# Substitutions in a minibinder against nucleoid-associated protein DC049_02235

The binder covers a surface of DC049_02235, a nucleoid-associated protein from Spirochaetota, where an exposed β-strand edge lies beside helices. Nonpolar side chains sit between these elements, with charged residues around them. The 76-residue starting design pairs its fourth strand with the target's strand and lays its helix against the neighbouring helical surface.

Target sequence: MFPDMHKLAKLAMDLQQNISRTEKEMAAMEFEASAGGDMVKVKINGQHRLVAVKISDELFAGQDREMLEDLLIAAFNQAQELAEKAKNDIIKKTAGSIDPSVIGKFT

Starting design: SEEEEVEEEGDRRLVIRRRREIDENGNAVLRFRIELTAPGKYLEVRGVLRAPSEEEAESRLDSIIDAFLEVADNSQ

Co-folded model of the target and the binder:
Amino acid sequence: MFPDMHKLAKLAMDLQQNISRTEKEMAAMEFEASAGGDMVKVKINGQHRLVAVKISDELFAGQDREMLEDLLIAAFNQAQELAEKAKNDIIKKTAGSIDPSVIGKFT
Amino acid sequence: SEEEEVEEEGDRRLVIRRRREIDENGNAVLRFRIELTAPGKYLEVRGVLRAPSEEEAESRLDSIIDAFLEVADNSQ
Repeated sequence: MFPDMHKLAKLAMDLQQNISRTEKEMAAMEFEASAGGDMVKVKINGQHRLVAVKISDELFAGQDREMLEDLLIAAFNQAQELAEKAKNDIIKKTAGSIDPSVIGKFT
Repeated sequence: SEEEEVEEEGDRRLVIRRRREIDENGNAVLRFRIELTAPGKYLEVRGVLRAPSEEEAESRLDSIIDAFLEVADNSQ
């Protein structure tokens, strides 16, 4: 049972195809989080790009620039954390569901 | 087929919505939205999963739900 280069090339190709498929699925996902209650909401997609920002009328009228900046950072970071966690968990589940020849790369 | 689950616990509300479809190639398609609302907290993910079977699509969604709840429970 000696691994050969043909088998290794197939494993690499299969893995790349599944990673690419996961990236496409992630790109169609949207992640939204808030900070300061509902004062700031941030939406990103699964490619980690900012899609939307919503600032409450209360925060905007209060003109507290530093609070606005802090809440934007917090909401953005939480949305990014969710996107990264979801991507990693999907990749793990997909690898577990794939042809054993692909899974051999992880073991 | 569409399905919605609502779980309320104290002052938090979790909603999970699914719509199951089959594409032209026979793959299972699972459209989903997960939303948590609570005092001072809002978290949402939505997307589409595509798999050779509904069982596999649901398994992938379960992974996203677990990730979602972990982030929601650990958020500041």

All structures and binding effects here are computed estimates that await experimental confirmation. Each round makes one or more substitutions in the running best, which at first is the starting design.

## Round 1: R46P

With R46P, affinity for the target will probably fall sharply. Binder R46, in the fourth strand, forms both a backbone hydrogen bond and a salt bridge with target E30. Proline has neither an amide hydrogen nor a charge, and its ring fits poorly in a regular strand. Disrupted pairing is the likely cause, although the variant cannot be placed reliably on the target. R46 stays.

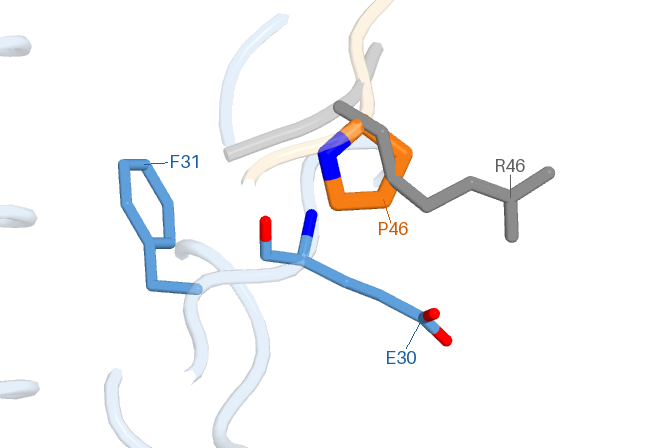
R46P laid onto the earlier design's pose, with the old side chain in gray, the new one in orange, and target E30 and F31 in blue. In every panel, a dashed line is a polar contact in that particular model; some don't hold up in repeat predictions, and the text doesn't count them.

## Round 2: E44L

Where E44L is made, the binder's predicted affinity climbs. Binder E44 pairs through its backbone with target E32, which brings their negative side chains close together. Leucine preserves the hydrogen bond and rests against E32, while binder Y42 loses its contact with that residue. The gain plausibly comes from exchanging repulsion for packing. E44L is carried forward.

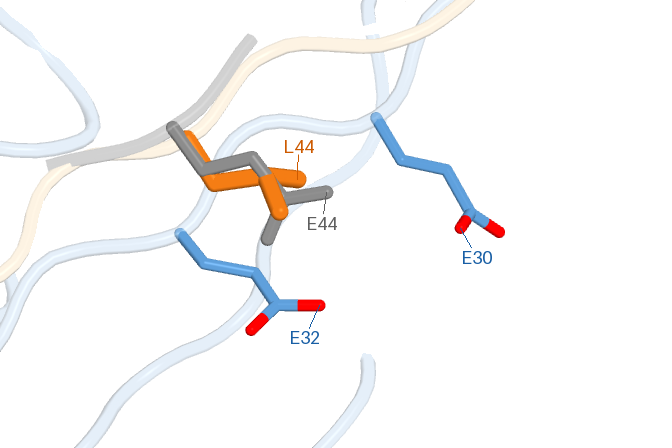
E44L beside target E30 and E32.

## Round 3: R60K+S75Q

In silico, the R60K+S75Q variant's affinity is on par with the running best. In the binder's helix, R60 forms a salt bridge with target E25 but lies near the positive target R21. Lysine keeps the bridge, avoids R21 and touches target T94. Binder S75 only grazes target Q78, and glutamine there finds no lasting partner.

Elsewhere, the backbone of binder R50 gains a hydrogen bond to E25, while binder L49 loses contact with E25 and binder E56 loses its salt bridge to R21. These changes may cancel out. Neither substitution is kept.

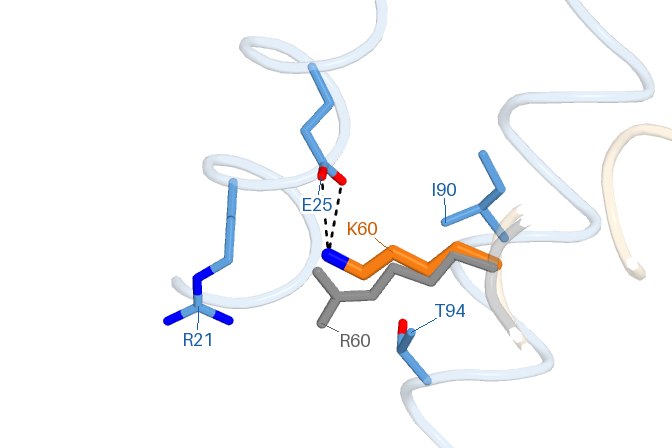
R60K with target R21, E25, I90 and T94.

## Round 4: E70L

When E70L is introduced into the running best, modelled binding declines. The binder's helical E70 lies against target K85 and forms a salt bridge with it, though it also sits near the negative target D89. Leucine still touches K85 but cannot pair with its charge, and binder L43 loses contact with target L82. Unlike E44, this glutamate has a favorable partner, which seems to outweigh the nearby repulsion. E70 stays.

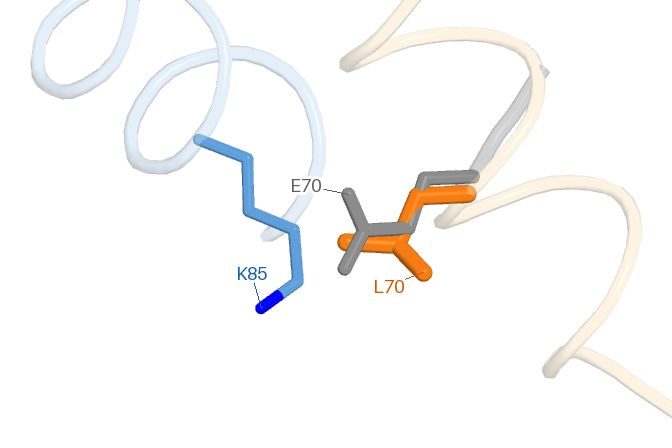
E70L beside target K85.

## Round 5: G47I+V48F

With G47I+V48F, affinity is expected to drop steeply. Both binder positions lie in the fourth strand, where G47 skims target A28 and M29, and V48 skims target E25 and A28. The variant has no dependable bound structure. Larger side chains may crowd the interface or disturb the binder's fold, but the effects of the two substitutions cannot be separated. Both are discarded.

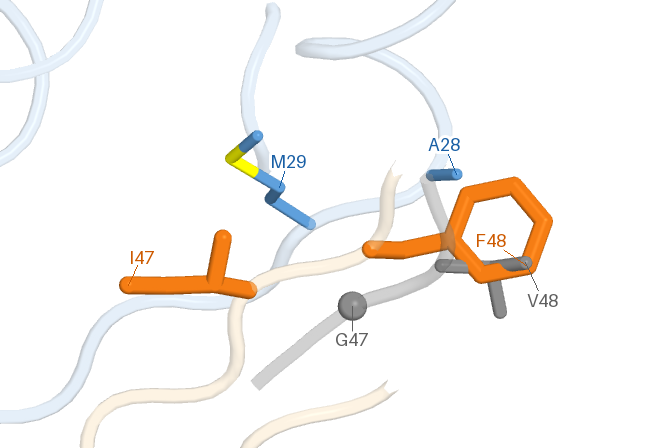
G47I+V48F laid onto the earlier design's pose, with target A28 and M29.

## Round 6: R60I

Where R60I is made, computed affinity is preserved. Isoleucine gives up the salt bridge to target E25, but escapes the repulsion from target R21 and meets the nonpolar target I90. Binder V48 gains a backbone hydrogen bond with target A28, while binder L49 and E56 lose the same contacts as in round 3. Position 60 apparently accepts either a charge pair or a hydrophobic contact. The running best is unchanged.

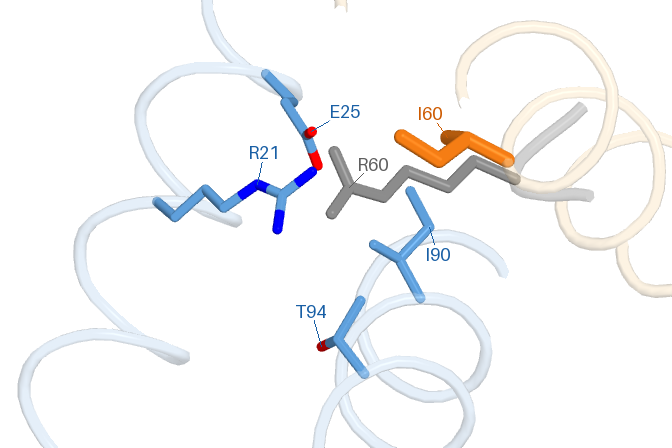
R60I with target R21, E25, I90 and T94.

## Round 7: L43I

In silico, the L43I variant's affinity falls far below that of the running best. From the fourth strand, binder L43 touches target A33, Q78 and L82, linking the target's strand and helix. Isoleucine retains A33 and Q78 but misses L82. Although the two residues are the same size, isoleucine branches closer to the backbone, so shape and reach probably matter here. L43I is dropped.

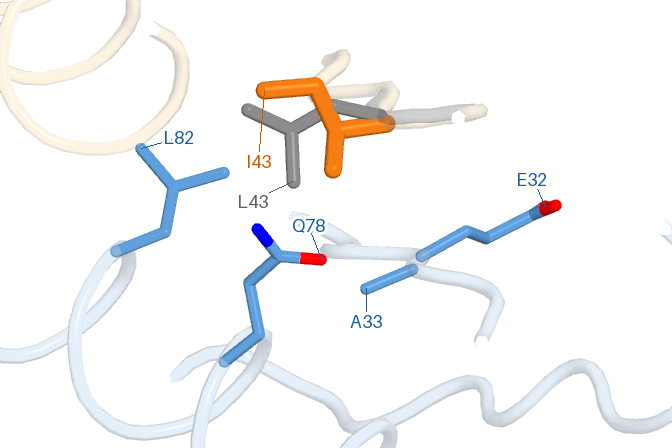
L43I with target E32, A33, Q78 and L82.

## Round 8: L49F

When L49F is introduced, predicted binding improves. Binder L49, farther along the fourth strand, contacts only target E25. Phenylalanine keeps that contact and extends to target M29 and I90, whose nonpolar side chains suit an aromatic ring. Binder I64 also gains contact with target A86, and binder R60 a hydrogen bond to target T94. Fuller coverage of the hydrophobic patch is the likely benefit. L49F joins E44L in the running best.

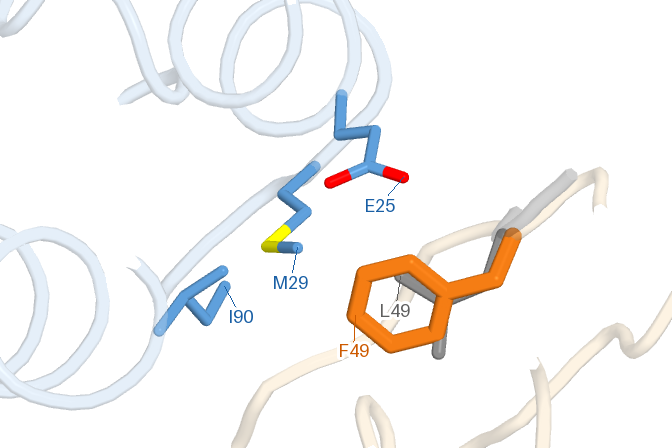
L49F with target E25, M29 and I90.

## Round 9: D62E

With D62E, predicted affinity stays put. Binder D62, on the helix, only brushes target K93. Glutamate carries the same charge on a longer side chain, yet engages the lysine no more closely. D62 is retained.

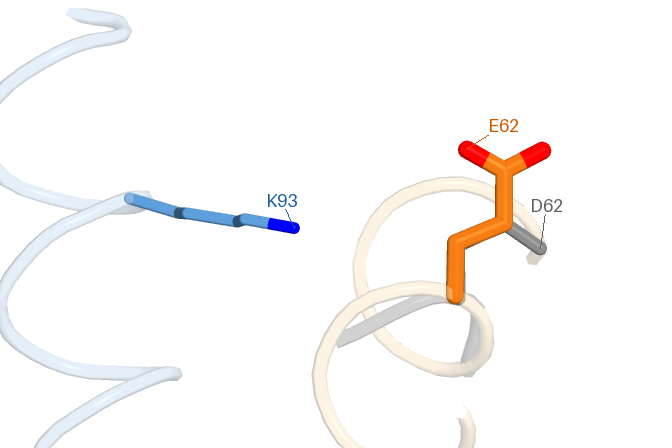
D62E near target K93.

## Round 10: L43F+F68V

Where L43F+F68V is made, computed affinity rises. On the binder's strand, F43 touches target A33, Q78 and L82, as leucine does. On its helix, the smaller V68 maintains the contact that F68 makes with L82. Binder V45 now reaches L82 too, and binder S63 meets target D89. In exchange, binder Y42 loses a hydrogen bond to target S34 and binder R46 loses its salt bridge to target E30, though both keep their backbone pairing.

Enlarging one side chain while shrinking another may improve the fit around L82, but neither substitution can be credited alone. Both are carried forward.

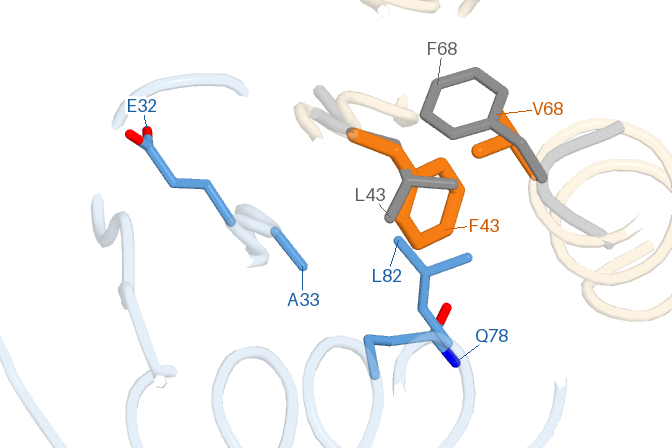
L43F+F68V with target E32, A33, Q78 and L82.

## Round 11: V71Q

In silico, the V71Q variant's affinity matches that of the running best. The binder's helical V71 nestles against target E81, L82 and K85. Glutamine stays against E81 and L82 and forms hydrogen bonds to target Q78, E81 and K85, but binder E70 loses its salt bridge to K85. That loss, with the cost of taking an amide out of water, may offset the new bonds. V71 stays.

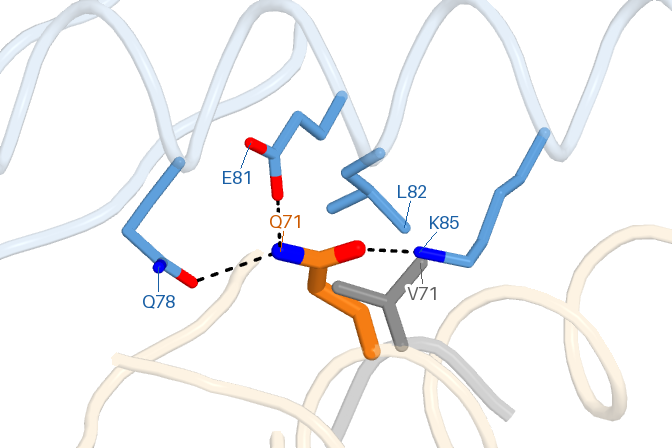
V71Q with target Q78, E81, L82 and K85.

## Round 12: E21S+V71Q

When E21S+V71Q is introduced, modelled binding holds steady. Binder position 21, in the second strand, has no persistent target contact as either glutamate or serine. Q71 repeats the exchange seen in round 11, and binder F43 also loses contact with target Q78. Comparing the two rounds suggests that E21S contributes little. Neither substitution is kept.

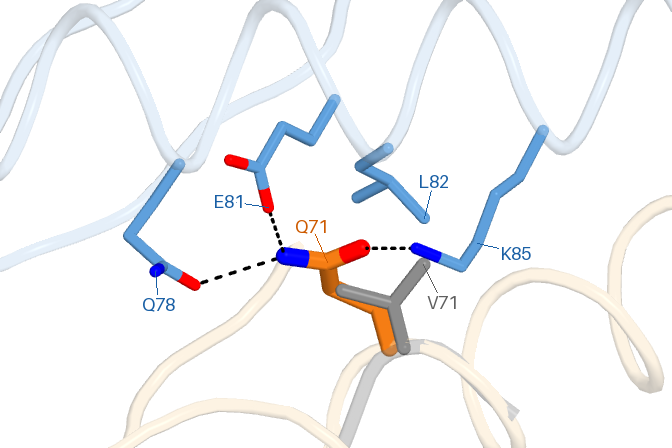
V71Q among target Q78, E81, L82 and K85.

## Round 13: E58D

With E58D, affinity is expected to remain about the same. Binder E58 belongs to the helix, but neither it nor the shorter aspartate engages the target consistently, which probably explains the indifference. E58 stays.

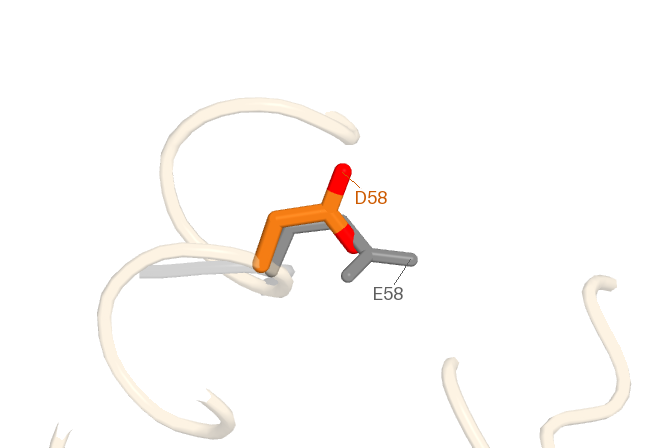
E58D, with no target residue close enough to be drawn.

## Round 14: Y42I+L44I

Where Y42I+L44I is made, predicted affinity is maintained. Binder Y42 pairs with the backbone of target S34 and leans on S34 and target K41. Isoleucine keeps the pairing, adds a hydrogen bond to S34 and trades K41 for target D38. Binder I44, like L44, both pairs with and rests against target E32. These positions appear to tolerate the β-branching that fares poorly at position 43 between them. The pair is not adopted.

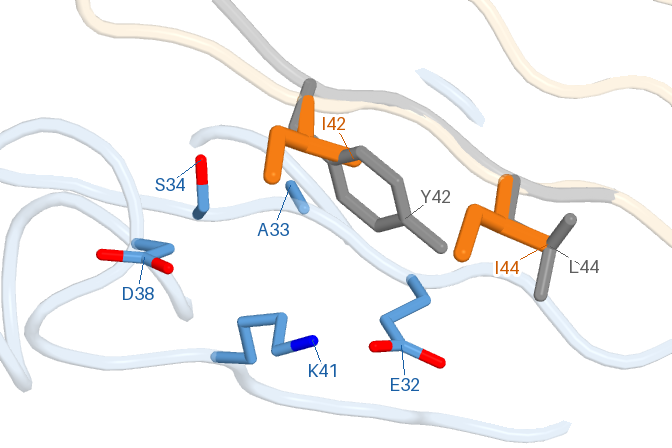
Y42I+L44I with target E32, A33, S34, D38 and K41.

## Round 15: E8V

In silico, the E8V variant's affinity is level with the running best. Binder position 8 lies in the first strand, and neither residue makes a sustained target contact, so the change in charge presumably has little to act on. E8 stays.

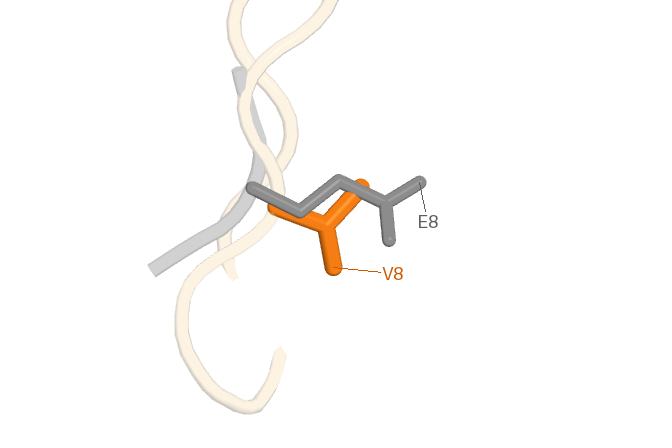
E8V, with no target residue near enough to be drawn.

## Round 16: E56R

When E56R is introduced, computed binding is essentially unchanged. The binder's helical E56 forms a salt bridge with target R21, whereas arginine finds no stable partner. Binder R46 also comes near the like-charged target K43. Both changes look unfavorable, so the contacts do not explain the neutral result. E56R is not kept.

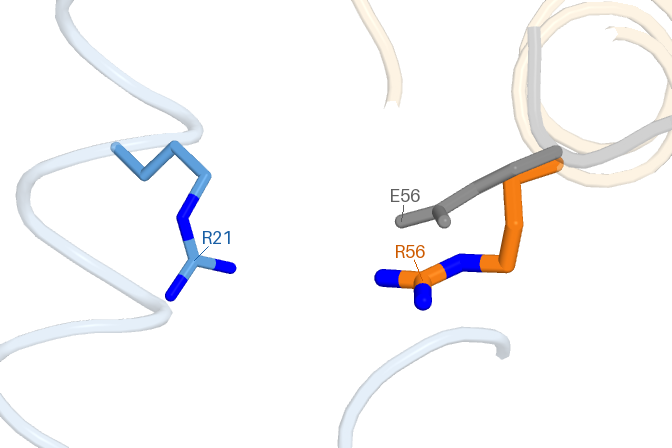
E56R near target R21.

## The design with L43F+E44L+L49F+F68V

The overall best design comes from round 10. It is predicted to bind far better than the starting design, and its interface is modelled with confidence.

Final design: SEEEEVEEEGDRRLVIRRRREIDENGNAVLRFRIELTAPGKYFLVRGVFRAPSEEEAESRLDSIIDAVLEVADNSQ

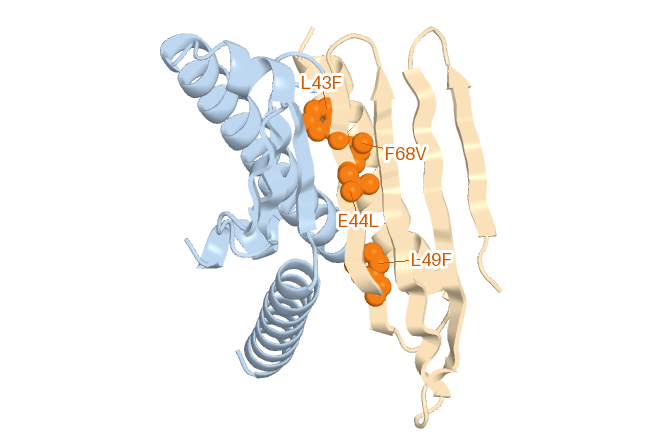
The whole final complex, with the target in pale blue, the binder in pale orange and the side chains that differ from the start as orange spheres.

## What this target wants from a binder

The predictions favor a strand whose positions 42, 44 and 46 pair with the backbone of target S34, E32 and E30. Position 44 does better with leucine or isoleucine than with a glutamate facing E32.

They also favor nonpolar side chains that reach two patches. Binder F49, with F32 and I64, covers the area around target M29 and I90. Binder F43, V45, V68 and V71 surround target L82, with F43 and V68 supported only as a pair. At the rim, binder position 70 prefers glutamate to leucine opposite target K85, while positions 56 and 60 tolerate losing their salt bridges, and added hydrogen bonds at 71 bring no net gain.

The changes to avoid, on these predictions, are proline at binder position 46, isoleucine at 43, leucine at 70, and bulky residues introduced together at 47 and 48.